# Mutational analysis of an antibody Fv against L-dopachrome isomerase

The target was an L-dopachrome isomerase from Verrucomicrobiota, or possibly one domain of it, with the sequence: MPYLNIETNGSLAPSKSESILKNLSTQIASLLGKPEDYVMVRIGFSPSMSFAGTTEACAFCILINLGLDDLQIPDLSQALTNAVSHALSIRPERIYLRFESPQRSHFAHNGNPFA

The binder was an antibody Fv, which began as: VH: EVQLQESGPSLVKPSQTLSLTCSVTGDSITDNYSSWIRKFPGNKLEYMGYIYDEPHIKYHPSLKSRISITRDTSKNQYYLQLNSVTTEDTATYYCARNNSMYWGQGTSVTVSS VL: DIVLTQSPATLSVTPGDSVSLSCRASQSVDVILHWYQQKSHESPRLLIKYISILNSGIPSRFSGSGSGTDFTLSINSVETEDFGMYFCQQNLDPLATFGGGTKLEIK

In silico complex, binder last:
């Protein structure tokens, strides 16, 4: 049930796209303690992005996961920022992360709510 | 606070089945991996296997033919069965959760005639 | 099938010494590398998670570093309570593996 959505103005060679998605998917599964079968990763490319007054490479990321605990957020923030930075060659200080923990009844897979 | 406690026999005869229970309090077993780890008399650790849910169970290759990990979510417990034990299975057995972030106290199991 | 190799097998030191313990992976484990301490008759205690993040309640004399396949646990000014076994672990594969351990003992 983890979903990582990355929006970036960076670029990625098409030949590396699959390997980077696989790498991020495996790391997300491990970081969150979830089977990879439940992990979805998306990278969206948008040339119209800026951060801190420049259009240098940056990323806005949303991580949705059931059962996120506030106590894990500091460590997860560091580990996930490093994973995204390494995967996409984006400086860590130009990456935003937003964490969302939806109610189980408001999140569904294969036609079934998780509640 | 999350607490894990192992229970089961301390002595098992060769060729019998070792059965252990992990009782979990302070968290639901449905939200992360539940695993068994053992420490041999040489201070070597072996990750025996895990269960997340019934489709997501995996075992150490050397144990695959004789190990079973199951759970009962209504009791918030999970279980180890290790069949056809030998003296090589003598170890301290730990239950562990959340990618080995939480550990039980361990239970010493001796396999001897 | 990720193998973790720890060295040395044993370190004999005097309290106050600074030490480094090595862990080498047979293939990259990305950031998913952790360090545990186990004293006699105790359960393993998580020290460092994700290479370098100090677990809550662990003294700052412990630190972790490395990348890819080569990782180091450092203890600055060893104290008498630090003697025991140290293990690295990867769980990039949820079927995790442990290193063989390093015994830290008093000289």
């Amino acid at each position: 049930m983890p979903y990582l959505n990355i929006e970036t103005n960076g670029s990625l060679a098409p030949s590396k796209s699959e390997s980077i998605l696989k790498n991020l998917s495996t790391q997300i599964a491990s970081l969150l303690g979830k089977p990879e079968d439940y992990v979805m990763v998306r990278i969206g490319f948008s040339p119209s992005m800026s951060f801190a007054g420049t259009t240098e490479a940056c990323a806005f990321c949303i991580l949705i996961n059931l059962g996120l605990d506030d106590l894990q957020i500091p460590d997860l923030s560091q580990a996930l920022t490093n994973a995204v930075s390494h995967a996409l060659s984006i400086r860590p200080e130009r990456i935003y992360l937003r964490f969302e923990s939806p109610q189980r009844s408001h999140f569904a897979h294969n036609g079934n709510p998780f509640a | 606070e999350v607490q894990l406690q192992e229970s089961g026999p301390s002595l098992v005869k060769p060729s019998q089945t070792l059965s252990l229970t992990c009782s979990v309090t302070g968290d639901s077993i449905t939200d992360n991996y539940s695993s068994w780890i053992r420490k041999f008399p040489g201070n070597k650790l072996e990750y025996m296997g895990y269960i997340y849910d019934e489709p997501h169970i995996k075992y150490h290759p050397s144990l695959k033919s004789r190990i079973s990990i199951t759970r009962d979510t209504s009791k918030n417990q999970y279980y180890l069965q290790l069949n056809s034990v030998t003296t090589e299975d003598t170890a301290t057995y730990y239950c562990a959760r959340n990618n080995s972030m939480y550990w039980g106290q361990g239970t010493s199991v001796t396999v001897s005639s | 099938d990720i193998v973790l190799t720890q060295s040395p097998a044993t370190l004999s030191v005097t309290p106050g010494d600074s030490v480094s313990l090595s862990c080498r992976a047979s293939q990259s484990v990305d950031v998913i590398l952790h360090w545990y301490q186990q004293k006699s008759h105790e359960s393993p205690r998580l020290l460092i998670k994700y290479i370098s993040i100090l677990n809550s309640g662990i003294p700052s004399r412990f630190s972790g570093s490395g990348s890819g396949t080569d990782f180091t646990l450092s203890i600055n000014s060893v104290e008498t309570e630090d003697f025991g076994m140290y293990f690295c672990q990867q769980n990039l594969d949820p079927l995790a593996t442990f290193g063989g351990g390093t015994k830290l003992e008093i000289k």

The site had a helical face, met mainly by the light chain, formed by target residues from Asn23 to Leu31 and from Asp75 to Ala79. Beside it, the heavy chain covered the target loop of Gly33, Lys34 and Pro35, together with Asp37 and Tyr38. Residues are numbered sequentially along each chain rather than by an antibody convention.

All structures and outcomes were computed predictions, and none was tested by experiment. Each step was made from, and compared with, the best design so far, termed the reference.

## Heavy-chain Asp53Trp + light-chain Asp30Gln

The first step replaced two acidic residues. Heavy-chain Asp53 in CDR-H2 hydrogen-bonded to target Tyr38, while light-chain Asp30 in CDR-L1 hydrogen-bonded to target Asn23 and lay against Gln27. The variant showed a large loss of predicted affinity and was discarded. It could not be placed reliably on the target, so neither mutation could be singled out as the cause.

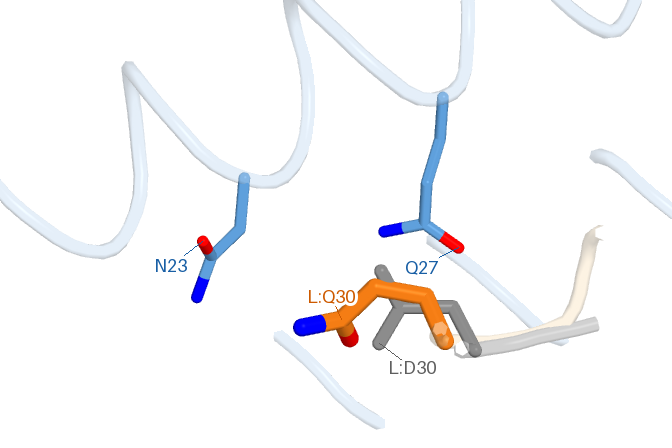
Light-chain Asp30Gln is shown with the old side chain in gray, the new one in orange, and target Asn23 and Gln27 in blue. Only one of the repeated predictions is pictured each time, with dashes for its possible hydrogen bonds; only those that persist from model to model count as bonds in the text.

## Heavy-chain His56Met

Heavy-chain His56 in CDR-H2 rested against target Pro35, Asp37 and Tyr38 and hydrogen-bonded to Asp37. The finding for His56Met was that predicted binding deteriorated sharply, and histidine was kept. No dependable bound structure emerged. Flexible, nonpolar methionine probably could not replace a ring that supplied both a flat surface and a hydrogen bond.

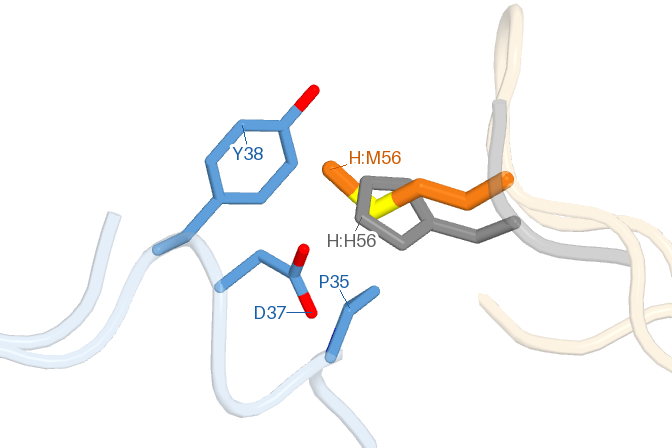
Heavy-chain His56Met is shown with target Pro35, Asp37 and Tyr38.

## Heavy-chain Asn99Leu

Heavy-chain Asn99 in CDR-H3 hydrogen-bonded to the backbone of target Ser30. According to the structural model, Asn99Leu left binding essentially unaffected, and the reference stood. Leucine lay against target Ser30 and Gly33, while light-chain Val31 and Ile53 gained contact with target Ala83 and Ala79, respectively. The added packing may have offset the lost hydrogen bond.

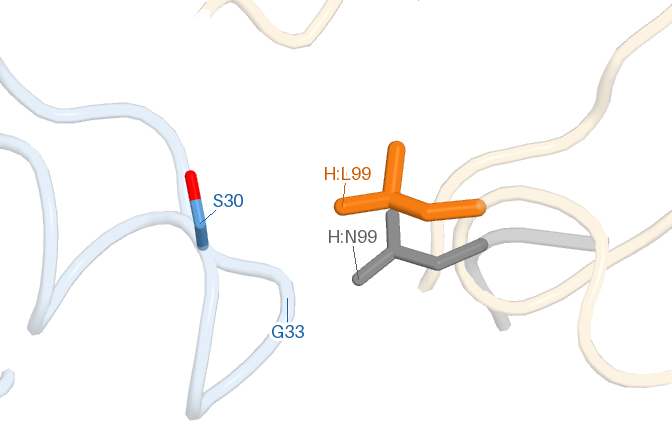
Heavy-chain Asn99Leu is shown with target Ser30 and Gly33.

## Light-chain Val31Ile

Light-chain Val31 in CDR-L1 only grazed target Gln27. Once Val31Ile was made, the binder was predicted to grip the target more tightly, and it became the new reference. Isoleucine, larger by one carbon, reached target Ala79. This nonpolar contact probably outweighed the loss of a backbone hydrogen bond between light-chain Leu92 and target Ser30.

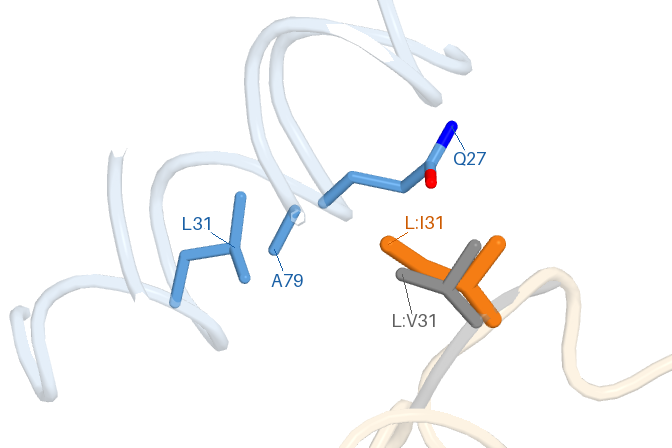
Light-chain Val31Ile is shown with target Gln27, Leu31 and Ala79.

## Light-chain Ile53Pro + Asn91Tyr

Light-chain Ile53 in CDR-L2 lay along target Asp75, Gln78 and Ala79, and the backbone of light-chain Asn91 in CDR-L3 hydrogen-bonded to target Ser30. After Ile53Pro + Asn91Tyr, the binder was predicted to hold on far more loosely than the reference, which was retained.

Proline only brushed target Gln78, and tyrosine touched Ser30 without the hydrogen bond. Light-chain Asp30 also lost its bond to target Asn23, and light-chain Tyr50 its contact with target Ala79. Proline's short reach and constrained backbone, tyrosine's bulk, or both may have unsettled the light chain.

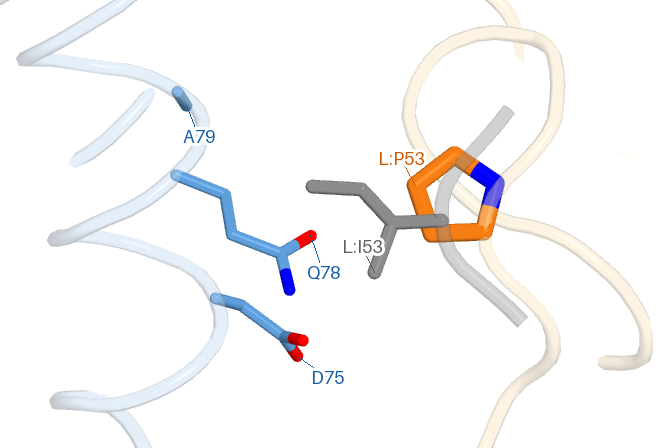
Light-chain Ile53Pro is shown with target Asp75, Gln78 and Ala79.

## Light-chain Tyr50Leu

Light-chain Tyr50 in CDR-L2 bridged target Leu31 and Ala79. The Tyr50Leu variant lost predicted affinity and was set aside. Leucine kept target Leu31 but missed Ala79, light-chain Asp30 disengaged from target Asn23 and Gln27, and light-chain Ile31 lost target Ala79. The broad ring had plausibly helped to seat the light chain across both helices.

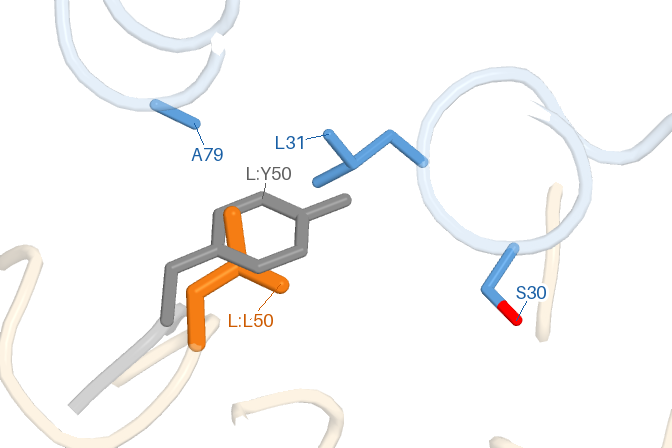
Light-chain Tyr50Leu is shown with target Ser30, Leu31 and Ala79.

## Heavy-chain Tyr52Gly + light-chain Leu92Ser

This step shrank heavy-chain Tyr52 in CDR-H2, which covered target Lys34 and Pro35, and light-chain Leu92 in CDR-L3, which touched target Thr26. The upshot was that predicted binding deteriorated greatly, and neither mutation was kept. The complex was too uncertain for contacts to be read. Removing nonpolar surface from both chains was a likely cause, although the share of each mutation was unknown.

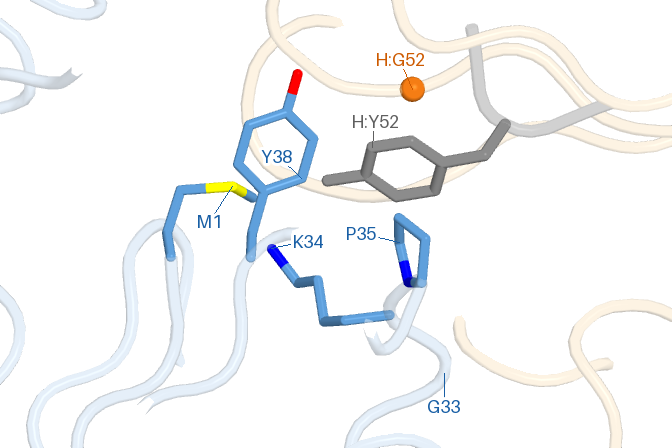
Heavy-chain Tyr52Gly is shown with target Met1, Gly33, Lys34, Pro35 and Tyr38.

## Heavy-chain Asp31Glu + light-chain Leu92Ile

Heavy-chain Asp31 in CDR-H1 made only marginal contact with target Gly33 and Lys34, and light-chain Leu92 rested on target Thr26. In the structural model, the two mutations together left binding about the same, and they were not adopted.

Glutamate formed salt bridges with target Lys34 and Arg104, hydrogen-bonded through its backbone to Lys34 and touched Gly67. Isoleucine met target Thr26 and Gln27. Exposed salt bridges often barely repay the cost of shedding water, which might explain the result, although the mutations could also have offset each other.

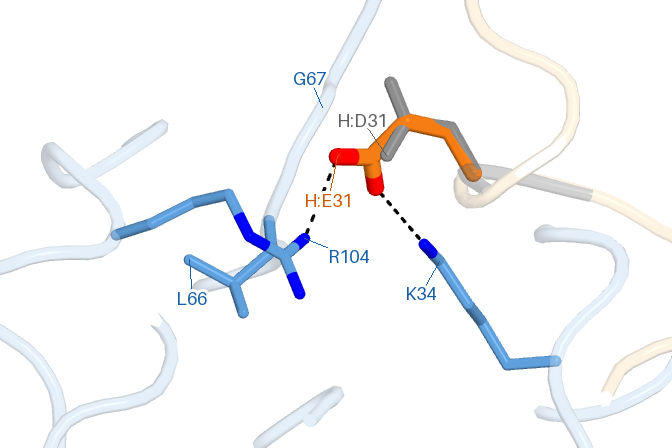
Heavy-chain Asp31Glu is shown with target Lys34, Leu66, Gly67 and Arg104.

## Heavy-chain Tyr52Phe

In the reference, heavy-chain Tyr52 lay over target Lys34 and Pro35. Once Tyr52Phe had removed its hydroxyl, the binder was expected to grip about as tightly as before, and tyrosine stayed. Phenylalanine kept those contacts and added target Met1 and Tyr38. In the light chain, Leu92 regained its backbone bond to target Ser30, while Asp30 lost its bond to target Asn23 and Ile53 its contact with target Asp75. The hydroxyl thus appeared dispensable.

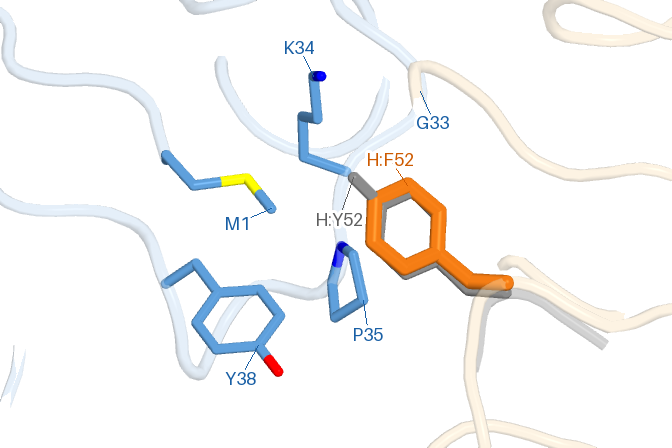
Heavy-chain Tyr52Phe is shown with target Met1, Gly33, Lys34, Pro35 and Tyr38.

## Light-chain Leu92His

Light-chain Leu92 presented a nonpolar side chain to target Thr26. After Leu92His, the modelled binder held on more loosely than the reference, so leucine was retained. Histidine still touched target Thr26 and added a backbone hydrogen bond to Ser30, so the contacts did not explain the decline. Partial burial of a polar ring was one possible cost.

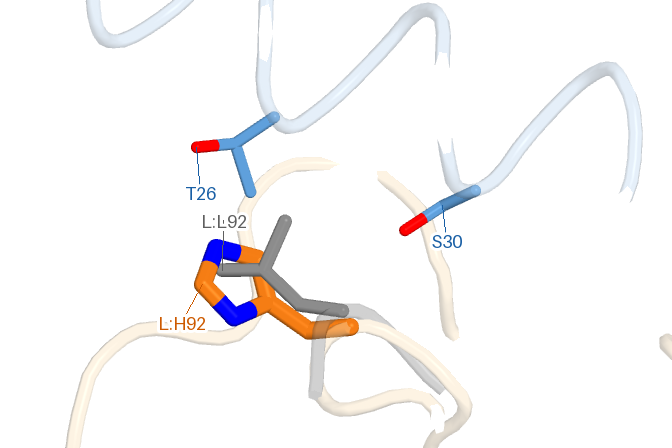
Light-chain Leu92His is shown with target Thr26 and Ser30.

## Light-chain Tyr50Ile

This mutation put a branched aliphatic residue in place of light-chain Tyr50, which spanned target Leu31 and Ala79. The variant gave a loss of predicted affinity and was dropped. Isoleucine reached both target residues, but light-chain Asp30 lost its hydrogen bond to target Asn23. Taken with the leucine result, this suggested that the ring's shape mattered beyond simply reaching target Ala79.

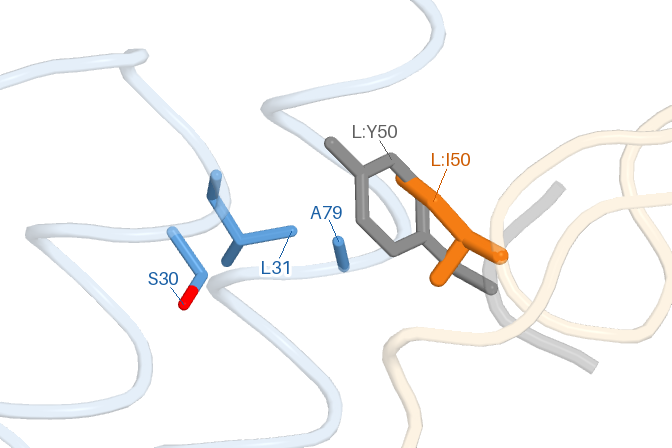
Light-chain Tyr50Ile is shown with target Ser30, Leu31 and Ala79.

## Light-chain Leu33Phe + Asn91Thr

Light-chain Leu33 in CDR-L1 had no persistent contact with the target, and light-chain Asn91 bonded to target Ser30 through its backbone alone. The result for Leu33Phe + Asn91Thr was that predicted binding improved, and both mutations joined Val31Ile in the reference.

Threonine kept the backbone bond and added a side-chain hydrogen bond to target Ser30, whereas phenylalanine still made no lasting target contact. The new bond was the most visible explanation, but phenylalanine might have helped by reshaping CDR-L1 from within.

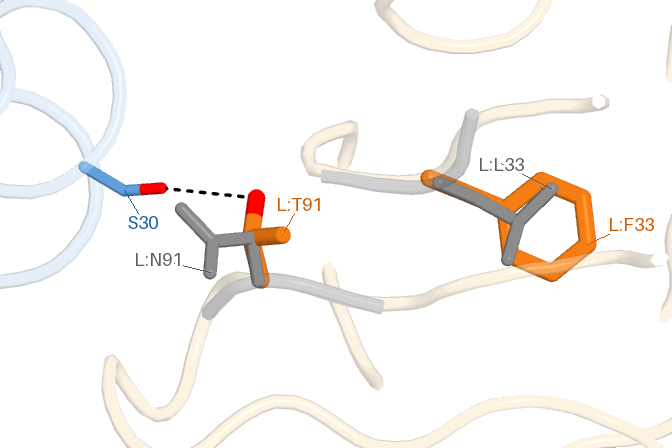
Light-chain Leu33Phe + Asn91Thr is shown with target Ser30.

## Heavy-chain Asn32Tyr

Heavy-chain Asn32 in CDR-H1 sat against target Gly33. According to the model, Asn32Tyr decreased binding, and it was not carried forward. Tyrosine left target Gly33 and hydrogen-bonded to the backbone of Gly67. Light-chain Leu92 recovered its backbone bond to target Ser30, but light-chain Ile53 lost target Ala79. The larger residue probably fitted less closely against the target loop.

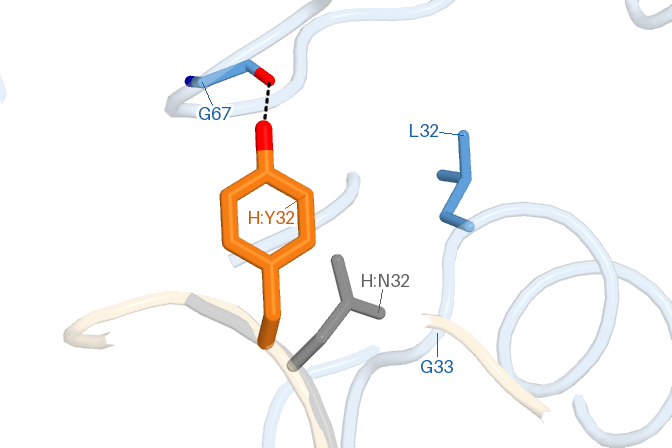
Heavy-chain Asn32Tyr is shown with target Leu32, Gly33 and Gly67.

## Light-chain Ile53Leu + Thr91Tyr

Light-chain Ile53 contacted target Asp75, Gln78 and Ala79, and light-chain Thr91 bonded to target Ser30 through both backbone and side chain. Once both mutations were made, the predicted grip was far looser than that of the reference, and the pair was rejected.

Leucine retained only target Gln78, and tyrosine only the backbone bond. Light-chain Ile31 gained target Leu31, but light-chain Asp30, Ile32 and Leu92 lost interactions with target Asn23, Gln27 and Thr26, respectively. Crowding by tyrosine would fit both variants that carried it at this position, but each also lacked light-chain Ile53, so the cause remained unresolved.

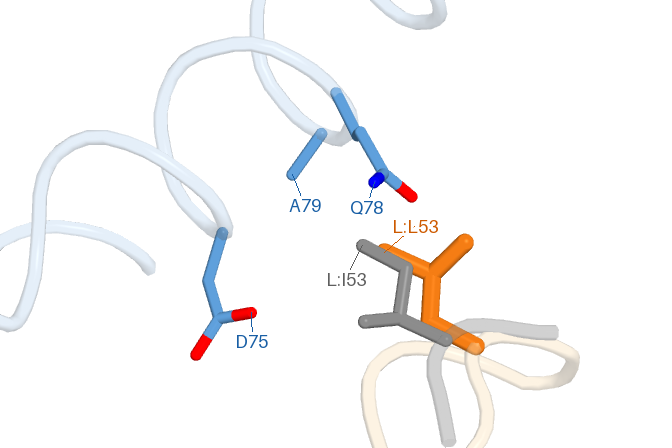
Light-chain Ile53Leu is shown with target Asp75, Gln78 and Ala79.

## Light-chain Asp30Tyr

Light-chain Asp30 hydrogen-bonded to target Asn23 and touched Gln27. After Asp30Tyr, the binder was predicted to hold on more tightly, and the mutation entered the reference. Tyrosine gave up the hydrogen bond and lay against both target residues. A broad ring over these neutral amides was probably worth more than an exposed polar bond that had already lapsed in several variants.

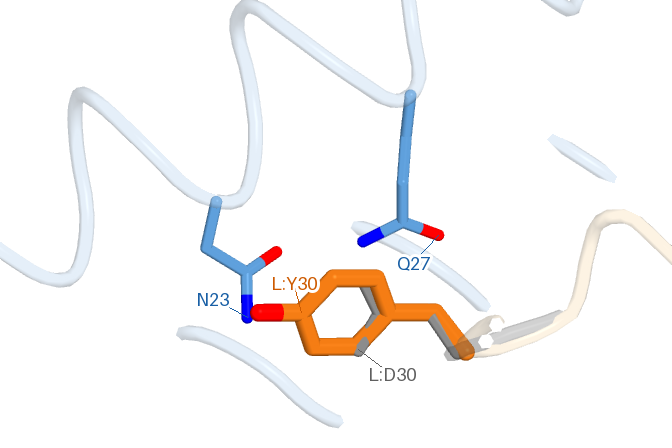
Light-chain Asp30Tyr is shown with target Asn23 and Gln27.

## Light-chain Tyr30Phe + Tyr50Phe

This step removed the hydroxyls of light-chain Tyr30, which covered target Asn23 and Gln27, and light-chain Tyr50, which covered target Leu31 and Ala79. The variant was roughly at parity in predicted affinity, and the tyrosines were kept.

Both rings preserved their contacts, suggesting that aromatic packing was their main contribution. Elsewhere, light-chain Leu92 regained its backbone bond to target Ser30 as light-chain Thr91 lost its side-chain bond there. Heavy-chain Asn32 lost target Gly33, and heavy-chain Tyr33 its bond to the backbone of target Lys34.

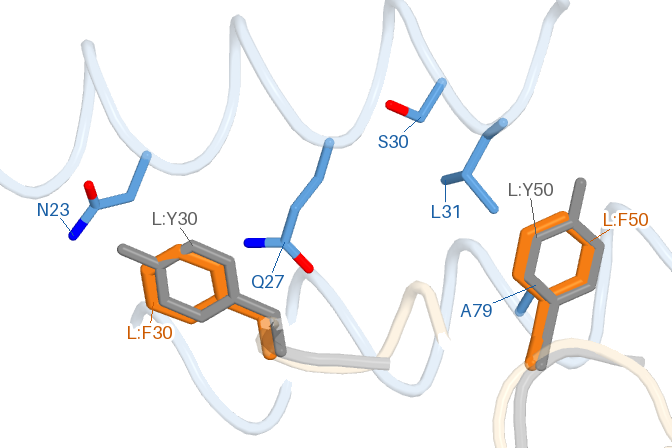
Light-chain Tyr30Phe + Tyr50Phe is shown with target Asn23, Gln27, Ser30, Leu31 and Ala79.

## Light-chain Asp30Tyr + Val31Ile + Leu33Phe + Asn91Thr

The best design combined these four light-chain mutations with the original heavy chain. It was predicted to bind far better than the starting Fv, and its interface was modelled with confidence.

Its sequence was: VH: EVQLQESGPSLVKPSQTLSLTCSVTGDSITDNYSSWIRKFPGNKLEYMGYIYDEPHIKYHPSLKSRISITRDTSKNQYYLQLNSVTTEDTATYYCARNNSMYWGQGTSVTVSS VL: DIVLTQSPATLSVTPGDSVSLSCRASQSVYIIFHWYQQKSHESPRLLIKYISILNSGIPSRFSGSGSGTDFTLSINSVETEDFGMYFCQQTLDPLATFGGGTKLEIK

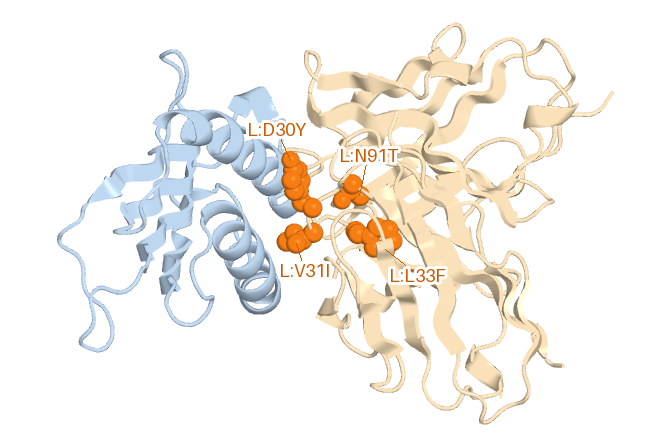
The whole final complex is shown with the target in pale blue, the binder in pale orange and the side chains that differ from the start as orange spheres.

## What the predictions favored

On the helical face, the predictions favored broad packing by the light chain: an aromatic ring at position 30 over target Asn23 and Gln27, isoleucine at 31 reaching target Ala79, and an aromatic ring at 50 across target Leu31 and Ala79. Target Ser30 suited a small hydrogen-bonding residue, light-chain Thr91, although this was tested only alongside light-chain Phe33. Nonpolar light-chain Ile53 and Leu92, and a salt bridge from light-chain Lys49 to target Asp75, supported this face.

Around the target loop, the predictions favored keeping the heavy chain's compact Asn32 and its hydrogen-bonding His56, and probably an aromatic ring at position 52. Heavy-chain Tyr33, never varied, covered target Gly33 to Pro35, and heavy-chain Asp53 bonded to target Tyr38.

The predictions argued against leucine or isoleucine at light-chain 50, histidine at light-chain 92, tyrosine at heavy-chain 32 and especially methionine at heavy-chain 56. Large predicted losses also followed light-chain Tyr91 combined with replacement of Ile53, and the pairs containing heavy-chain Trp53 or Gly52, although individual effects were not separated. New salt bridges at the rim came with no net predicted gain, so added contacts alone were an unreliable guide to a better design.